# Nanobody mutations against cyanobacterial ClpS

The target is the ATP-dependent Clp protease adapter protein ClpS from Cyanophyceae.

Target sequence: MSVETIEKRSTTRKHAPRYRVLLHNDDYNAMEYVVQTLITTVPRLSQPQAVSIMMEAHTNGFALVITCAQEHAEFYSETLKTHGLSSTIEPEE

Starting nanobody (VHH), numbered sequentially along the chain: QVQLVESGGGLVQPGGSLRLSCAASGFTFSRALMNWVRQPPGKGLEWVSDISPRGKSATYADSVEGRFTIIRDNDKKMVYLQMTSLKTEDTAVYYCARGASGYLESLGALLGDYEGQGTQVTVSS

Structure prediction before any mutation:
Amino acid sequence: MSVETIEKRSTTRKHAPRYRVLLHNDDYNAMEYVVQTLITTVPRLSQPQAVSIMMEAHTNGFALVITCAQEHAEFYSETLKTHGLSSTIEPEE
Amino acid sequence: QVQLVESGGGLVQPGGSLRLSCAASGFTFSRALMNWVRQPPGKGLEWVSDISPRGKSATYADSVEGRFTIIRDNDKKMVYLQMTSLKTEDTAVYYCARGASGYLESLGALLGDYEGQGTQVTVSS
């Protein structure tokens, strides 16, 4: 069915896959440094959001930083790692 | 050594359009996330938009989403901001800025170290 095929392809192309940027706990960095690095790396985070993310990673082993398009997620995670933090990305789905 | 030169600002009526340009030099442009930020009269800096290093994705502040488009040309080392449906609250000095690392939070402090002077956009009838 060409209509269903077109809608399926169109829907897929309209919604680029999103990726989660994760922060993992570490024992080396001061909490203030982690918060500051999050704020400087991800411009949409407020200071209270960055504090919450840092605390969650400390308590639970990891925290979600942001969900965004793949190239943004790669840049954020690489920047966090360059600043000595532990970070990974994973597909949202 | 890092230089970002903004241009294209001006006086425009509400509902109008304007395209800002940013010429970059002194760093590996194709590896940098690029931003537009603005400073409305008498207010602090406000982030507007960013674009990923290869231009595969862009994000926008809620206040401009659907009206502004950020574009980059890595061969020419240029960033653009295409503004449409302009409103009086878009009146500001617009700056381009490199990367996410520390720069946006300290943009006010770094403007003395930052070579760009911004470009004035005034939306008024």
């Amino acid at each position: 069915m060409s209509v269903e095929t077109i809608e399926k392809r169109s829907t897929t192309r309209k919604h680029a896959p999103r990726y989660r940027v994760l922060l993992h706990n570490d024992d080396y960095n001061a909490m203030e440094y982690v918060v500051q690095t999050l704020i400087t790396t991800v411009p949409r985070l407020s200071q209270p959001q960055a504090v919450s993310i840092m605390m969650e990673a400390h308590t639970n082993g990891f925290a979600l930083v942001i969900t965004c398009a793949q190239e943004h997620a790669e840049f954020y995670s690489e920047t966090l790692k360059t600043h000595g933090l532990s970070s990974t990305i994973e597909p949202e789905e | 050594q890092v230089q970002l030169v903004e241009s294209g600002g001006g006086l425009v009526q509400p509902g109008g359009s304007l395209r800002l340009s940013c010429a970059a030099s002194g760093f590996t442009f194709s590896r940098a996330l690029m931003n537009w930020v603005r400073q409305p009269p008498g207010k602090g800096l406000e982030w507007v938009s960013d674009i990923s290093p290869r231009g595969k994705s862009a994000t926008y502040a809620d206040s401009v989403e659907g009206r502004f488009t950020i574009i980059r040309d890595n061969d020419k080392k240029m960033v653009y901001l295409q503004m449409t449906s302009l409103k009086t609250e878009d009146t500001a000095v617009y700056y381009c800025a490199r990367g996410a690392s520390g720069y946006l939070e300290s943009l006010g402090a770094l403007l003395g170290d930052y070579e760009g002077q911004g470009t004035q956009v005034t939306v008024s009838s």

Every structure and outcome here is a computed prediction, and none has been measured in the lab.

Round 1. D50S/G55H changes the binder's D50, which hydrogen-bonds to and rests against target H72, and G55, which grazes target E71. Predicted affinity is much lower, and the starting design stays. No reliable binding position emerges. Serine may be too short to replace aspartate beside H72, although the added bulk at 55 could also be responsible.

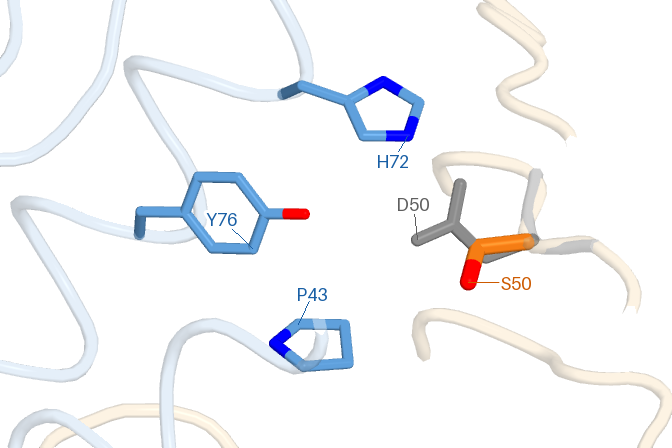
D50S near target P43, H72 and Y76, with the old side chain in gray, the new one in orange and target residues in blue. Each close-up shows one of several predicted models, with close polar atoms joined by dashes; a bond that most other predictions lack is treated as absent in the text.

Round 2. T59H/G102E replaces a threonine lying against target H72 and a glycine in faint contact with target T40. The pair is predicted to impair binding severely and is dropped. The complex is too uncertain to assign contacts. Histidine may fit poorly beside H72, or the binder loop may need the flexibility of G102.

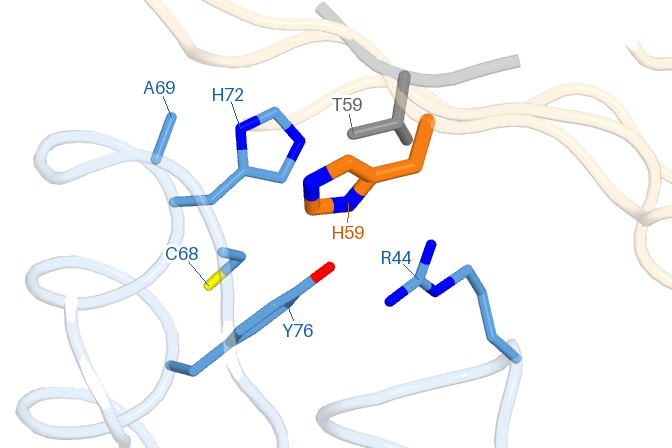
T59H with target R44, C68, A69, H72 and Y76.

Round 3. P53W/R54Y puts aromatic rings at adjacent binder positions. P53 sits against target E71 and F75, while R54 meets E71 through packing, a backbone hydrogen bond and a salt bridge. The variant is predicted to bind far worse and is discarded. Its placement is unresolved, but tyrosine cannot form the salt bridge, and losing proline may loosen the loop.

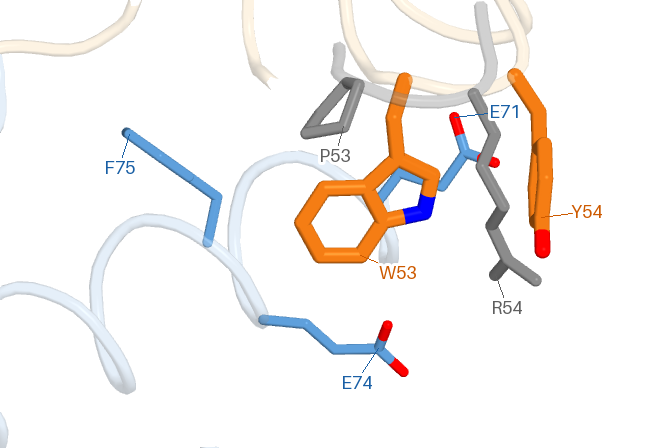
P53W/R54Y with target E71, E74 and F75.

Round 4. L33M/A58T alters a leucine resting on target F75 and an alanine that just reaches target H72. Predicted affinity decreases, so neither mutation is kept. There is no dependable model of the contacts to explain the loss, though branched leucine may suit the F75 ring better than flexible methionine.

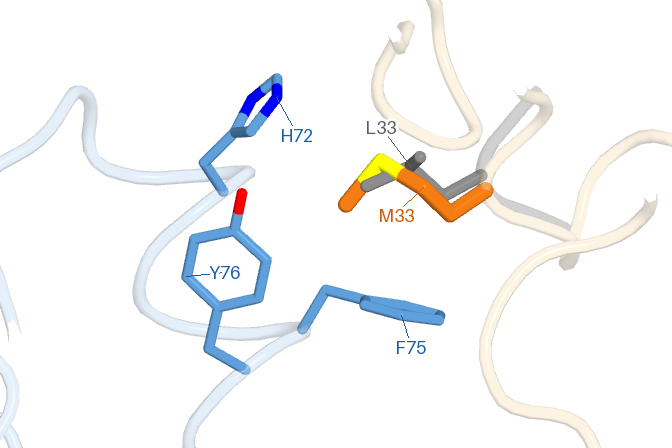
L33M with target H72, F75 and Y76.

Round 5. D50S/G102P changes the aspartate bonded to target H72 and the glycine at the edge of target T40. The combination is predicted to be strongly deleterious and is set aside. The binder has no clear position on the target. Loss of the carboxylate is a plausible cause shared with round 1, but proline could also distort its loop.

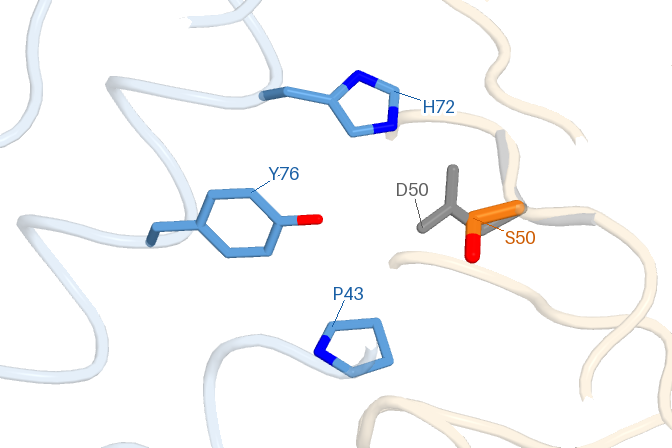
D50S, overlaid on the earlier pose, with target P43, H72 and Y76.

Round 6. S52N/E105L replaces a serine that touches and hydrogen-bonds to target E71, and a glutamate lying against target T40. Predicted affinity falls sharply, leaving the starting sequence as the best design so far. New contacts cannot be read with confidence. The larger asparagine may fit less well beside E71, but its effect cannot be separated from that of E105L.

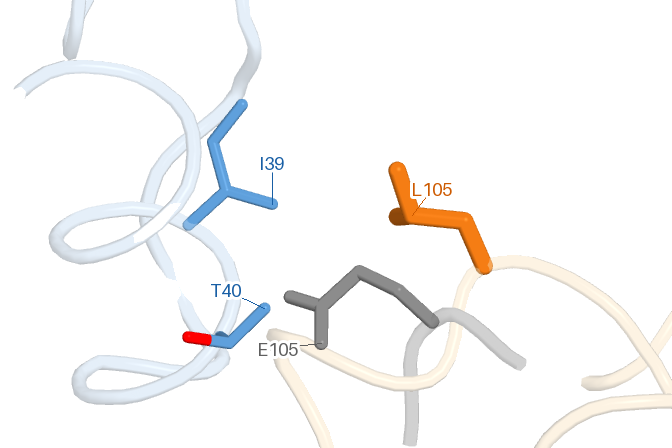
E105L, overlaid on the earlier pose, with target I39 and T40.

Round 7. A100S/L104Y adds hydroxyl groups where the binder's A100 contacts target F75 and its L104 contacts target P43. This is predicted to improve binding, and both mutations are carried forward. Y104 lies against target T41 as well as P43, while S100 only brushes target F75 and T79. Binder G102 gains a backbone hydrogen bond to target H83. The broader ring and the new bond may explain the gain, though neither mutation can be credited alone.

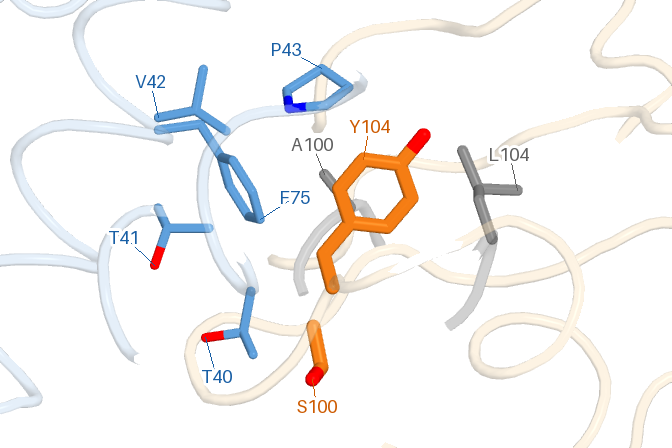
A100S/L104Y with target T40, T41, V42, P43 and F75.

Round 8. S100A/E105L restores alanine where serine skims target F75 and T79, and replaces the glutamate resting on target T40. The variant is predicted to bind worse than the round 7 design, which is retained. The binder shifts: A100 lightly touches target T40, T41 and F75, L105 has no stable partner, and Y104 leaves target P43. That lost packing may account for the decline, and either mutation could cause the shift.

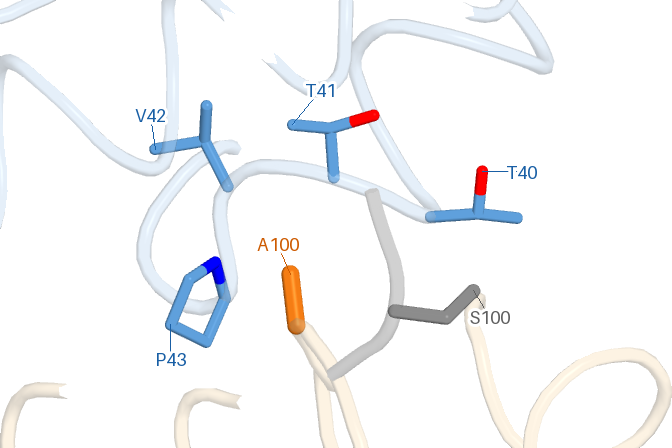
S100A with target T40, T41, V42 and P43.

Round 9. G55K/T59Q introduces longer polar side chains in place of the glycine grazing target E71 and the threonine against target H72. Predicted affinity is far lower, and both are dropped. No trustworthy binding arrangement appears, even though lysine could in principle pair with E71. The turn at 55 may require glycine, or glutamine may pack poorly at 59.

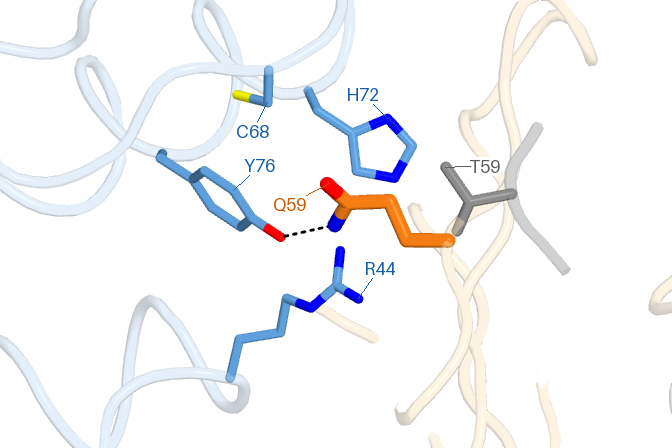
T59Q with target R44, C68, H72 and Y76.

Round 10. D50T/G99S exchanges the aspartate that hydrogen-bonds to target H72 and a glycine in marginal contact with target F75. The mutations are predicted to impair binding greatly and are not kept. The binder's placement is again uncertain. Every replacement of D50 has accompanied a large loss, which suggests that a hydroxyl cannot stand in for its carboxylate, although each came with a second mutation.

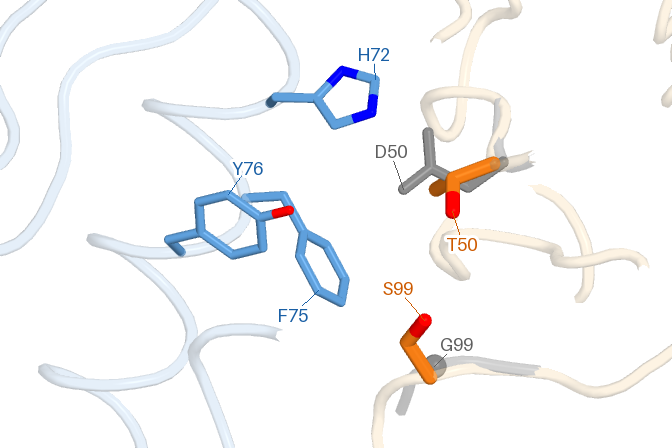
D50T/G99S with target H72, F75 and Y76.

Round 11. S101K/Y104I changes a serine that brushes target F75 and T79, and the tyrosine covering target T41 and P43. Predicted affinity decreases steeply, so round 7 still provides the best design so far. K101 only just reaches target H83, and I104 holds no consistent contact. Isoleucine probably lacks the reach of the ring, and the long lysine may also displace the loop.

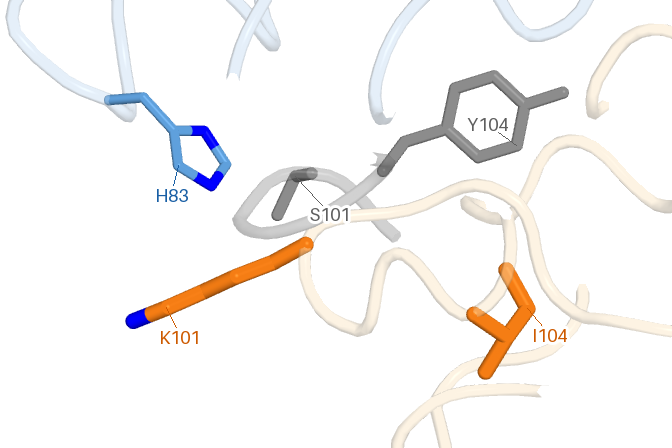
S101K/Y104I with target H83.

Round 12. T59I/E105Y replaces the threonine against target H72 and the glutamate against target T40. The pair is predicted to be highly beneficial, and the variant becomes the best design so far. I59 nestles among target R44, H72 and Y76, whereas Y105 only skims target T40 and P43. Binder W47 gains contact with target P43, binder D50 a hydrogen bond to target Y76, and binder S52 contact with target H72. The bond from binder G102 to target H83 is lost. Isoleucine keeps threonine's branched shape while adding nonpolar surface, which plausibly seats the binder more snugly against the target's rings. A contribution from Y105 remains possible.

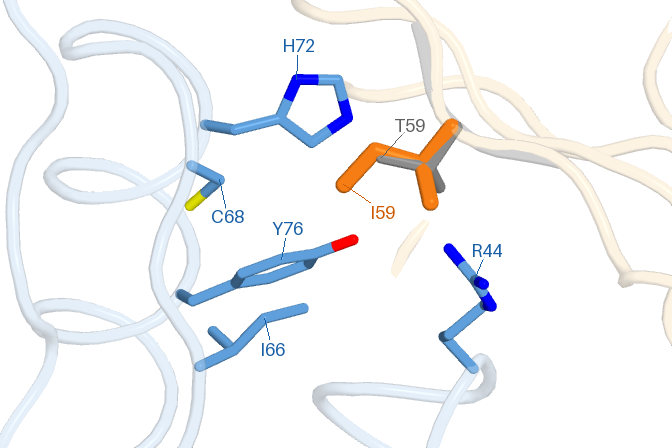
T59I with target R44, I66, C68, H72 and Y76.

Round 13. I59T/Y105L returns threonine to the site among target R44, H72 and Y76, and swaps the tyrosine lightly touching target T40 and P43. The variant is predicted to bind much worse, and the round 12 design stays. T59 keeps R44 and H72 but loses Y76, while L105 grazes target I39. Binder L33 picks up target H72 and Y76, apparently without compensating. This supports a role for isoleucine at 59 without isolating it.

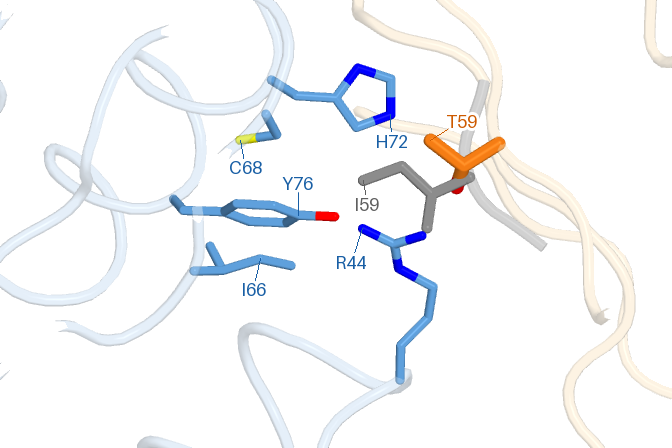
I59T with target R44, I66, C68, H72 and Y76.

Round 14. G55Y/S101R enlarges the glycine at the edge of target E71 and a serine that now rests on target F75. Predicted affinity is much lower, and the pair is discarded. Y55 contacts E71 and forms a backbone hydrogen bond with it, but R101 only brushes target F75, E78 and T79, and binder S52 loses contact with target H72. As with lysine in round 11, a long cationic residue at 101 may fit poorly beside F75.

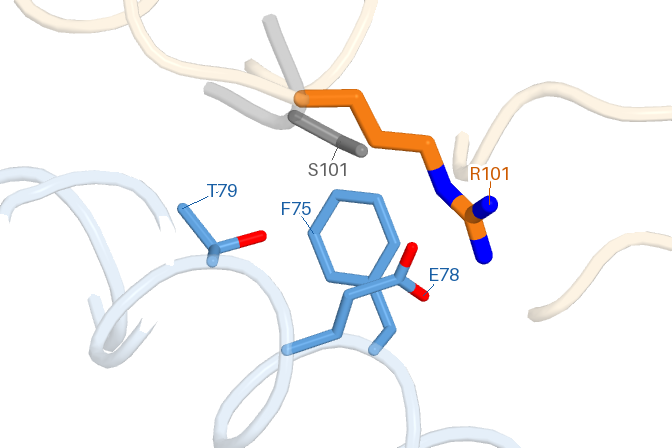
S101R with target F75, E78 and T79.

Round 15. L33M/S57T modifies the leucine on target F75 and a serine hydrogen-bonded to target H72. These mutations are predicted to be strongly deleterious and are not carried forward. M33 touches target H72, F75 and Y76, and T57 keeps the hydrogen bond while adding contact with target A69. Binder S52 loses its packing against H72. With contacts mostly gained, the structure does not readily explain so large a loss.

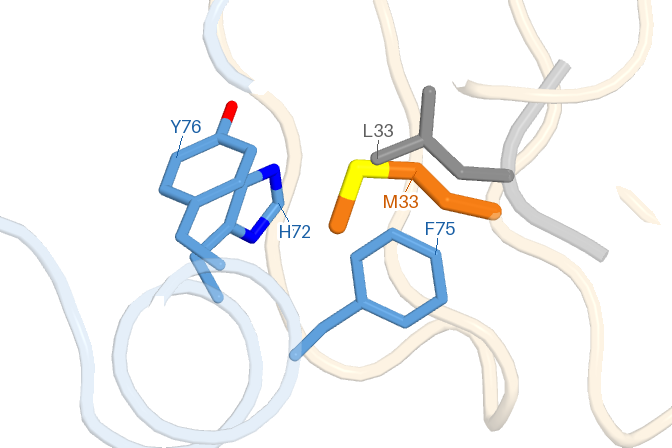
L33M with target H72, F75 and Y76.

Round 16. S52N/Y105S changes the serine that hydrogen-bonds to target E71 and touches both E71 and H72, along with the tyrosine skimming target T40 and P43. Predicted affinity decreases greatly, and the variant is dropped. N52 retains the hydrogen bond and the H72 contact, while S105 has no lasting partner. Target E71 loses its packing with binder residues 52 and 53 and its backbone hydrogen bond with binder R54. Binder S57 adds packing and a backbone hydrogen bond to H72, and binder I59 reaches target C68. Asparagine may push the loop away from E71, though removing Y105 could matter too.

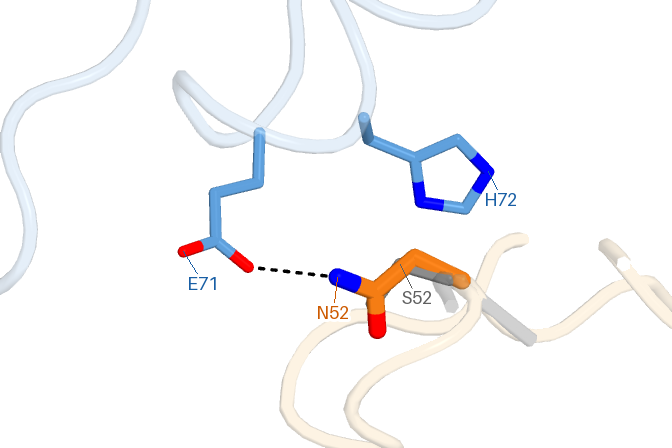
S52N with target E71 and H72.

The best design overall comes from round 12. It carries T59I/A100S/L104Y/E105Y and is predicted to bind far better than the starting nanobody, with a confidently modelled interface.

Final sequence: QVQLVESGGGLVQPGGSLRLSCAASGFTFSRALMNWVRQPPGKGLEWVSDISPRGKSAIYADSVEGRFTIIRDNDKKMVYLQMTSLKTEDTAVYYCARGSSGYYYSLGALLGDYEGQGTQVTVSS

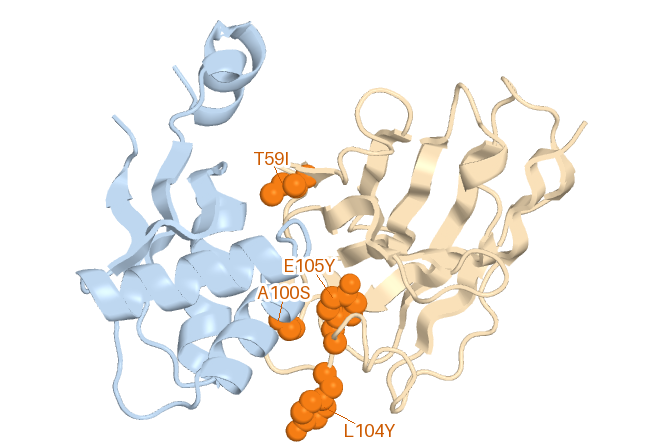
The whole final complex, with the target in pale blue, the binder in pale orange and side chains that differ from the start as orange spheres.

The predictions favor a binder centered on the target's helical residues E71, H72, F75 and Y76. Target E71 is held by a small hydrogen-bonding serine at binder position 52, proline at 53 and a positive arginine at 54. Binder D50 hydrogen-bonds to target H72 and Y76, and binder S57 to H72, while a branched, nonpolar isoleucine at 59 lies against both rings. Target F75 is met by binder L33, P53 and a small S101. On the neighboring target loop, the binder's aromatic W47 covers P43 and R44, and R44 also takes a backbone hydrogen bond from binder Y60 and a salt bridge from the acidic binder D62.

Tyrosines at binder positions 104 and 105 accompany the predicted gains, although neither is a main contact in the final model. Because mutations come in pairs, single-residue preferences remain inferences. With that limit, the predictions favor keeping the binder's glycines at 55, 99 and 102, and avoiding loss of D50, larger residues at 52 or 53, methionine at 33 and long cationic side chains at 101.